Substitutions in a minibinder against a bacterial nucleotidyl transferase domain

The target was a bacterial polymerase nucleotidyl transferase domain-containing protein: MPNIQLIIKAIRETLNPKKIILFGSYSRGEQKKDSDIDLAVIRKSPYKLGQRAKVSRYLINVGYDWEISPDIHIFSEKEFNNRLKNNSLFIREIMKGKTVYAV

The starting design was a 90-residue minibinder: MKKYELVEKLAKATLEALKKEEEYKDIELELEVKPKKDTVDITLTNAKDKETGIIVMDYILDALSPEFEVVGQLGKGSLKKRVALRNPNQ

Backbone model:
């Protein structure tokens, strides 16, 4: 079982999110051995260059076992809400997931 | 310019910019960009280790994010990512 709590900590420490949602196969218990962990990260601020790399550098530095990698999808609150209002299929899939952190 | 050509150009520019940094000056890997019907696939191969491939892919995806969204990843042993060619504001 991958260390999802360590991934959540890495995101919190590097991106200061408003909300993190675990979605996709891991949220449904349908993951295969090679499935990535799908996480939506919702921030107040707009997207900034280098955010994914910051999370990955944190995880590398603390010795995360990369056998199962996170797939991080970053949104501002405004972008996420607009796409939800416009019935985005991808946003609807995220909304079926589990909120694993919220302020 | 075709969307996949823009993706390829940005990905290559990102890799070249990383090679100018001391930490990444000796990066050896191969970058492949392939157009698909509704997406563009980005693949990195021959990275010296998994961490190098992860970081390089993350920088590439970060550079693409204002214009393109990631719609999937093809598994832990493959660095292949699928990039949707849609502007998220359209």
């Amino acid at each position: 079982m991958p260390n999802i709590q360590l991934i959540i900590k890495a995101i919190r420490e590097t991106l200061n999110p408003k909300k993190i949602i675990l979605f996709g196969s891991y949220s449904r218990g349908e993951q295969k051995k090679d499935s990535d962990i799908d996480l939506a990260v919702i921030r107040k601020s707009p997207y900034k260059l280098g955010q994914r790399a910051k999370v990955s550098r944190y995880l590398i530095n603390v010795g995360y076992d990369w056998e199962i990698s996170p797939d991080i999808h970053i949104f501002s609150e405004k972008e996420f809400n607009n796409r939800l209002k416009n019935n985005s299929l991808f946003i609807r899939e995220i909304m079926k997931g589990k909120t694993v952190y919220a302020v | 310019m075709k969307k996949y050509e823009l993706v390829e150009k940005l990905a290559k520019a990102t890799l070249e910019a990383l090679k100018k940094e001391e930490e990444y000056k000796d990066i050896e890997l191969e970058l492949e960009v392939k157009p698909k019907k509704d997406t563009v696939d980005i693949t990195l191969t021959n990275a010296k280790d998994k961490e190098t491939g992860i970081i390089v892919m993350d920088y590439i995806l970060d550079a693409l994010s204002p214009e393109f969204e990631v719609v999937g990843q093809l598994g832990k042993g493959s660095l292949k990512k699928r990039v949707a060619l849609r502007n998220p504001n359209q």

The site centered on a target helix bearing R52, A53, S56, R57 and I60, with Y47 and W66 in flanking loops and the acidic D36 and D71 nearby. The binder laid its second helix against the target helix and reached the acidic pair with its third strand. All structures and binding changes described here were computed predictions, not experimental observations. Each variant was made from the current lead, initially the starting design, and compared with it.

According to the model, D62N, in the binder's second helix, greatly weakened the interface. The aspartate had formed a salt bridge with target R52 and hydrogen bonds to target Y47 and the backbone of Q51, R52 and A53. The asparagine variant could not be placed reliably. A carboxylate suits the exposed backbone amides at the start of a helix, so losing the charge was probably costly.

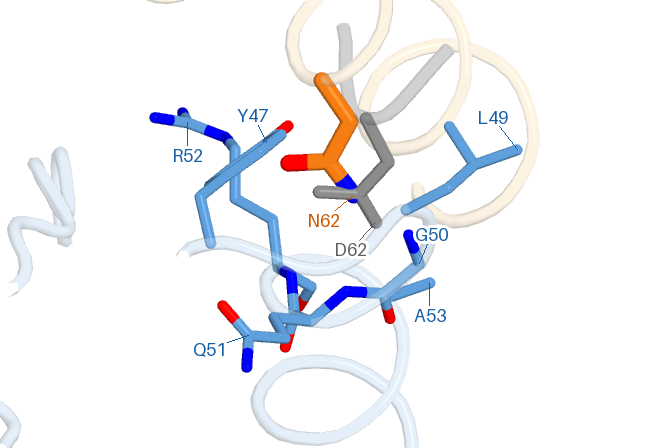
D62N is shown with the old side chain in gray, the new one in orange, and target residues including Y47, Q51, R52 and A53 in blue. These views use one predicted model apiece and draw its polar contacts as dashes; the text goes by what most predictions agree on, which may be fewer bonds.

With Q73M in the third strand, predicted binding went down. Glutamine had hydrogen-bonded to target D36 and rested against D71, whereas methionine found no lasting partner. Binder S65 and E69 also lost their links to target arginines. A nonpolar side chain seemed ill suited to this acidic patch.

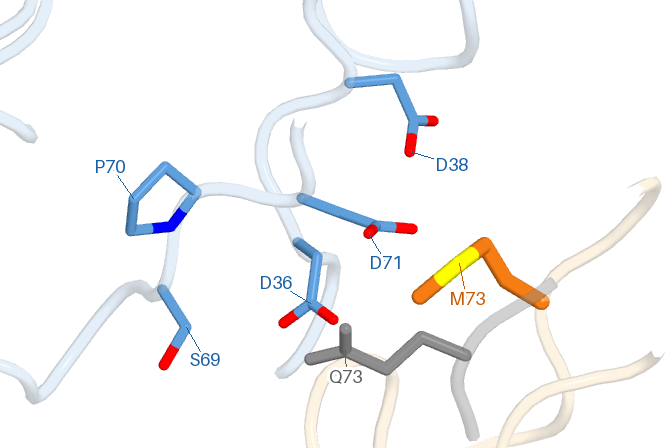
Q73M is shown near target D36, D38 and D71.

K50R and D58N, both in the second helix, amounted to a predicted downgrade. R50 kept a hydrogen bond to the backbone of target W66 but stopped packing against that residue. N58 kept its bond to target S56 but lost contact with A53. The reduced packing may have mattered, though neither substitution was tested alone.

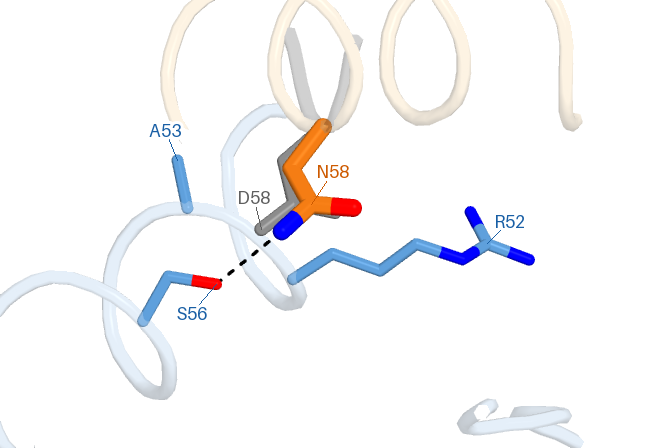
D58N is shown with target R52, A53 and S56.

The E51D variant, altered in the same helix, was judged equivalent to the current lead in modelled binding. Both acids lay against target I60, so the shorter side chain apparently sufficed, even though binder K50 lost its hydrogen bond to target W66.

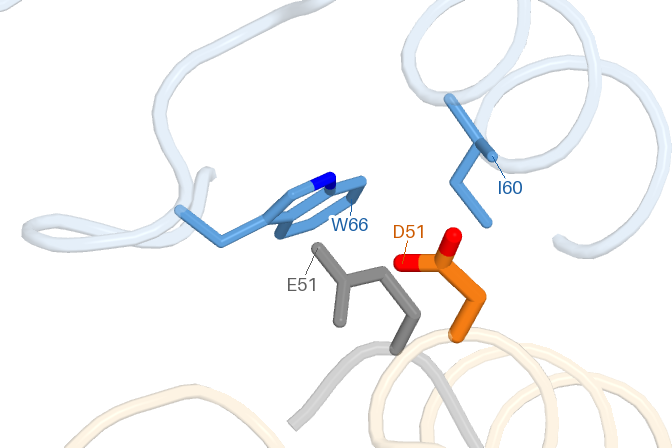
E51D is shown with target I60 and W66.

E23D, in a binder loop, was predicted to be unfavorable for binding. The shorter acid lost the salt bridge to target R57, and the binder shifted, separating its I55 from target I60 and bringing its E69 near the like-charged target E79. The penalty may have come from this wider rearrangement.

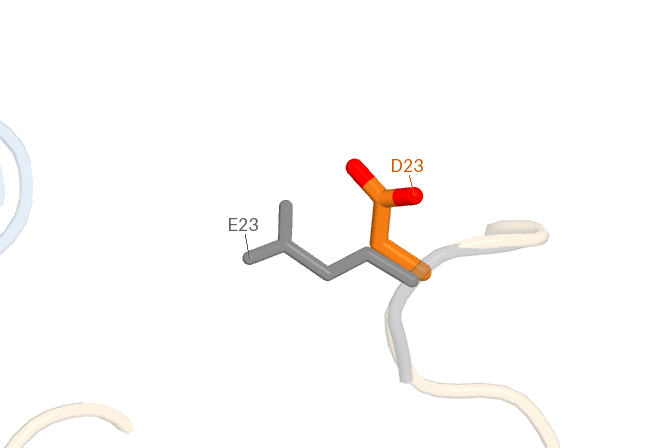
E23D is shown with the old binder laid onto the new pose and no target residue close enough to draw.

The model indicated that D62N with the loop substitution G75K weakened the interface severely. N62 still hydrogen-bonded to target Y47, but the salt bridge to R52 and the bonds to the target backbone were gone. Binder position 75 made no stable contact before or after. D62N had been very damaging alone and probably explained the result.

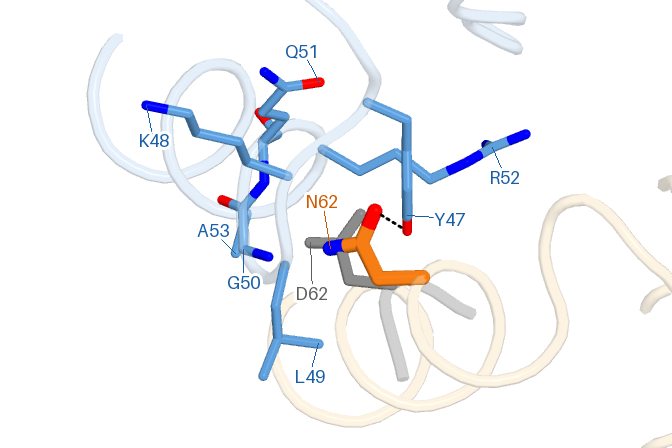
D62N is shown beside the target segment from Y47 to A53.

When E23K and D62K were made together, predicted binding fell steeply, and no dependable bound arrangement emerged. Both acids had paired with target arginines, R57 and R52 respectively, so lysines would be expected to turn attraction into repulsion.

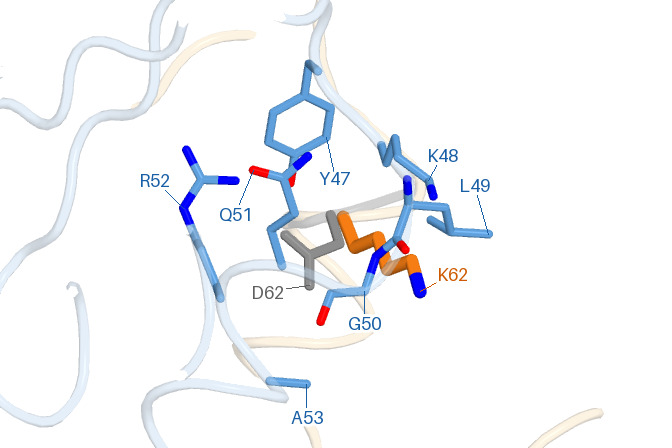
D62K is shown with target Y47 through A53, the variant laid onto the earlier design's pose.

E23L with Y59F, in the second helix, could be regarded as neutral for predicted binding. Both positions gave up polar contacts with target R57, while F59 kept its packing against target A53 and added G50. The R57 salt bridge thus appeared dispensable, at least where new packing might compensate.

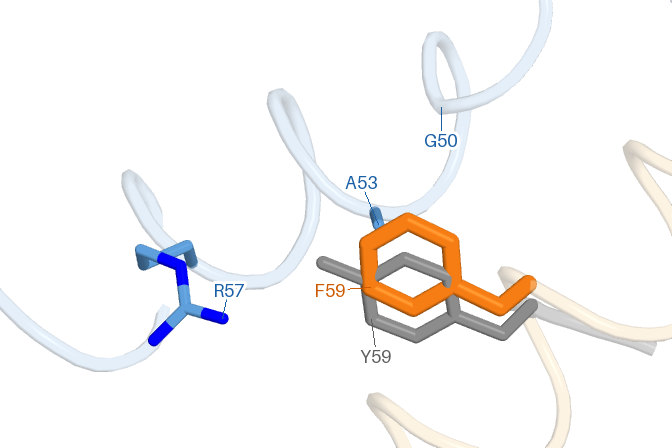
Y59F is shown with target G50, A53 and R57.

Set against the current lead, still the starting design, the Q73S variant was predicted to bind better. Glutamine had hydrogen-bonded only to target D36. Serine bonded to D36 through its own backbone and added a hydrogen bond to target D71. Together with the methionine result, this suggested that the acidic patch preferred a small hydrogen-bond donor. Q73S was carried forward.

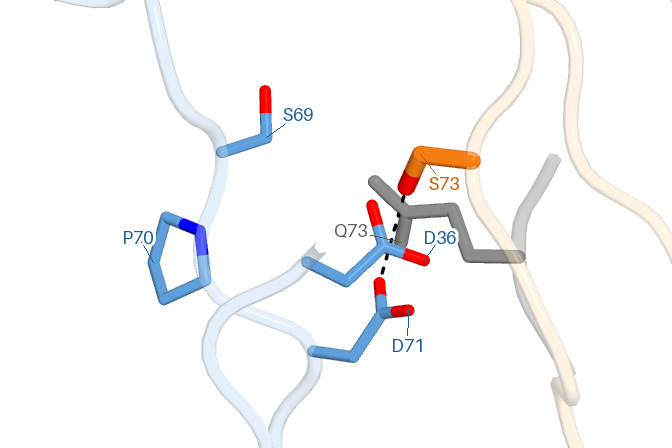
Q73S is shown with target D36, S69, P70 and D71.

D58Y with D62F was computed to be highly unfavorable for binding, and the model could not settle on a placement. Binder D58 had hydrogen-bonded to target S56, and D62 had held the network around target R52. Two aromatic rings probably crowded the helix contact, besides removing the charge at position 62.

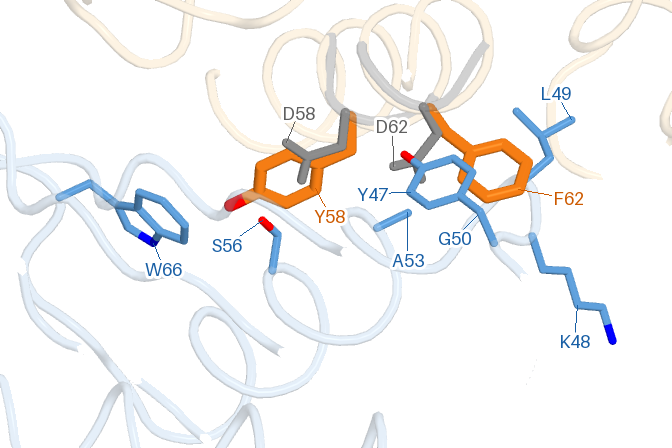
D58Y and D62F are shown near target Y47, G50, A53 and S56, the variant laid onto the earlier design's pose.

In the model, A63S in the second helix left the interface about as strong as before. Alanine and serine both merely grazed target L49, so the added hydroxyl seemed to have little to act on.

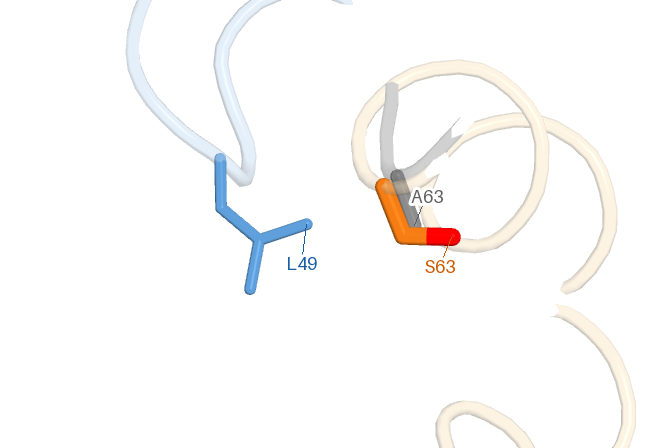
A63S is shown with target L49.

With A63W and the loop substitution P88E, predicted binding stayed about level. Tryptophan made fuller contact with target L49, while binder position 88 exchanged a backbone hydrogen bond to target S88 for glancing contact with N82 and R83. Gains and losses may have cancelled, and neither substitution was kept.

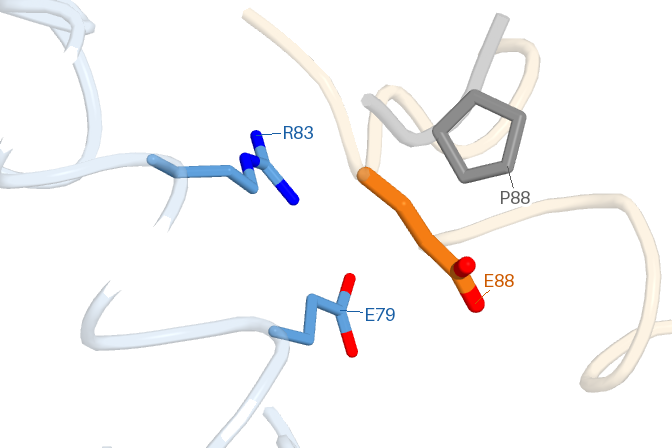
P88E is shown with target E79 and R83, the old binder laid onto the new pose.

Y24F, in a loop, together with D58A represented a predicted upgrade. F24 lost the hydrogen bond to target R57 and only brushed it. A58 lost the bond to target S56 but still sat against R52 and A53. Elsewhere, binder I54 gained contact with target I60, and binder D62 regained a bond to the backbone of target A53. A small residue at 58 may have let the helices settle together, although the credit could not be divided. Both substitutions joined Q73S in the current lead.

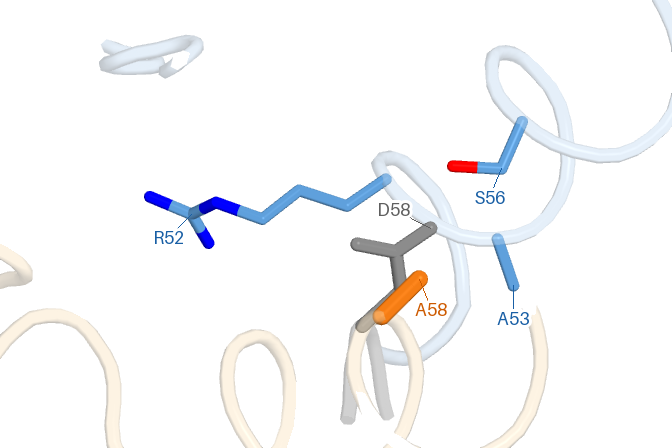
D58A is shown with target R52, A53 and S56.

The variant combining L61I in the second helix with K81S in the fourth strand was judged worse than the current lead in computed binding. I61 leaned on target R52, which leucine had only skimmed. S81, however, lost the lysine's salt bridge to target D71 and hydrogen bond to S69, and binder S73 lost a bond to target D36. These polar losses were the likelier cause.

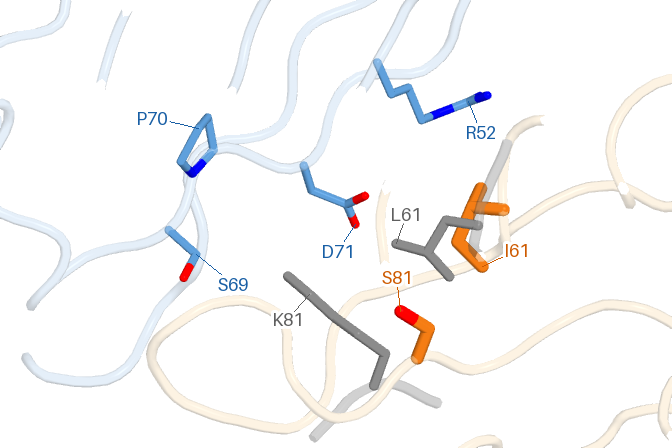
L61I and K81S are shown with target R52, S69, P70 and D71.

A58L with N89H, in the binder's terminal loop, was predicted to be strongly unfavorable and gave no trustworthy complex. Alanine had fitted against target R52 and A53, and asparagine against target S88 and L89. Leucine may have been too bulky between the helices, but an effect of the histidine could not be excluded.

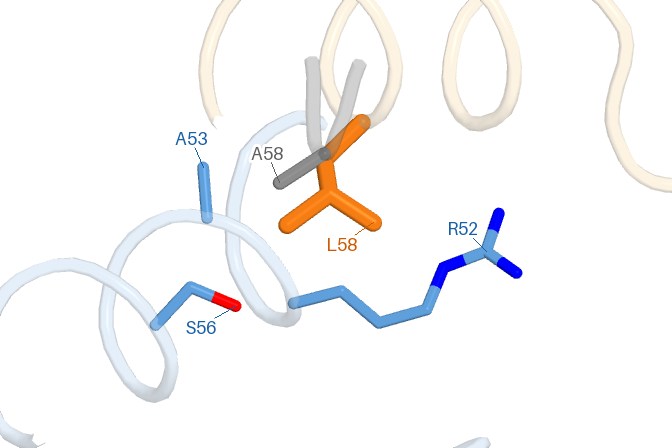
A58L is shown with target R52, A53 and S56.

The model found that E51H left the strength of the interface essentially unchanged. Histidine rested on target I60 as glutamate and aspartate had, suggesting that this contact did not require a negative charge.

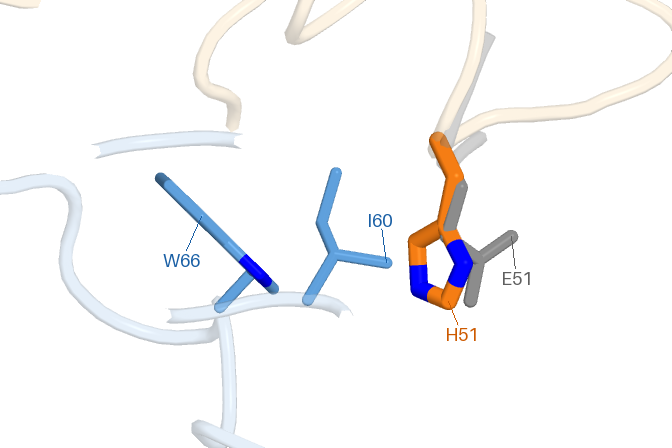
E51H is shown with target I60 and W66.

When N89Y was introduced, predicted binding held roughly steady. Tyrosine left target S88 and L89 to pack against and hydrogen-bond with target R83, apparently an even trade.

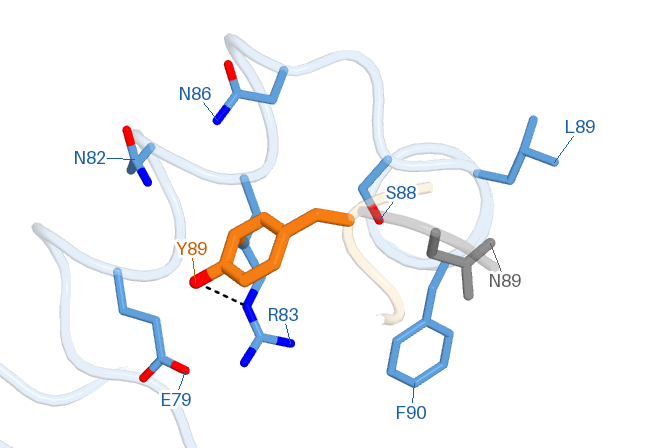
N89Y is shown with target residues including R83, S88 and L89.

The loop substitutions G75S and R86K counted as a downgrade in modelled binding. Neither original residue had a persistent target contact. S75 made none either, and K86 gained a salt bridge to target E79, so their own contacts did not explain the decline. Indirect effects were possible, since binder K81 lost its bond to target S69 and binder E69 switched from target R52 to R83.

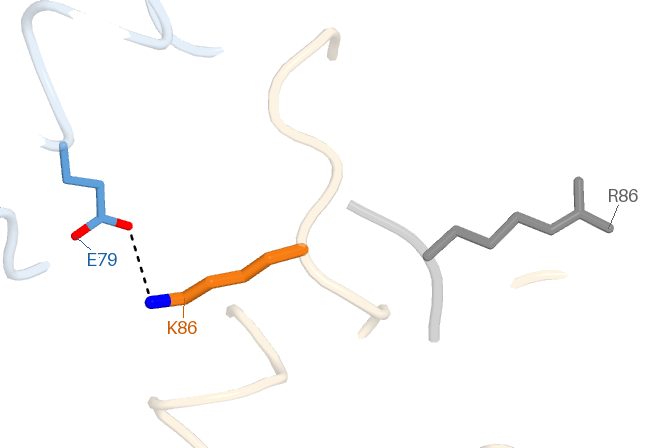
R86K is shown with target E79, the old binder laid onto the new pose.

The best design overall carried Y24F, D58A and Q73S. Its interface was modelled with confidence, and it was predicted to bind far better than the starting design. Its sequence was: MKKYELVEKLAKATLEALKKEEEFKDIELELEVKPKKDTVDITLTNAKDKETGIIVMAYILDALSPEFEVVGSLGKGSLKKRVALRNPNQ

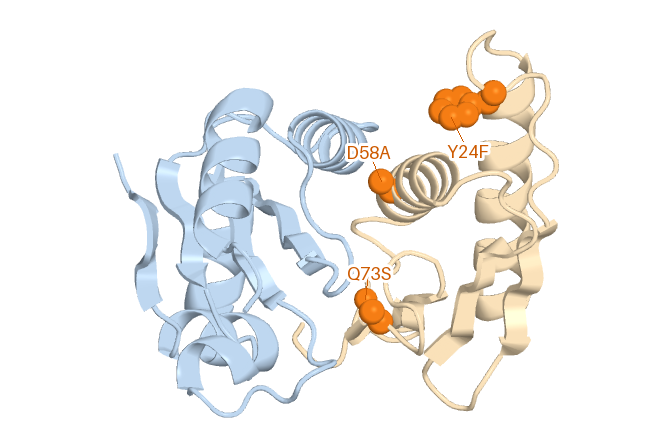
The final complex is shown with the target in pale blue, the binder in pale orange, and the side chains changed by Y24F, D58A and Q73S as orange spheres.

Above all, the predictions favored an aspartate at binder position 62, where it engaged target Y47, R52 and the backbone from G50 to A53. Around it, they favored a helix face with a small residue at 58, isoleucines at 54 and 55 against target I60, and an aromatic ring at 59. The support for alanine at 58 came only from paired substitutions, and the isoleucines were never varied. At target D36 and D71, the preferred partners were a small hydrogen-bond donor at binder position 73 and, probably, a lysine at 81.

Binder positions 51 and 63 tolerated the substitutions tried, and 89 accepted tyrosine, all without predicted gain. The changes to avoid, by these predictions, were any replacement of binder D62, methionine at 73 and aspartate at 23, and, less certainly, bulk at 58 and loss of the positive charge at 81.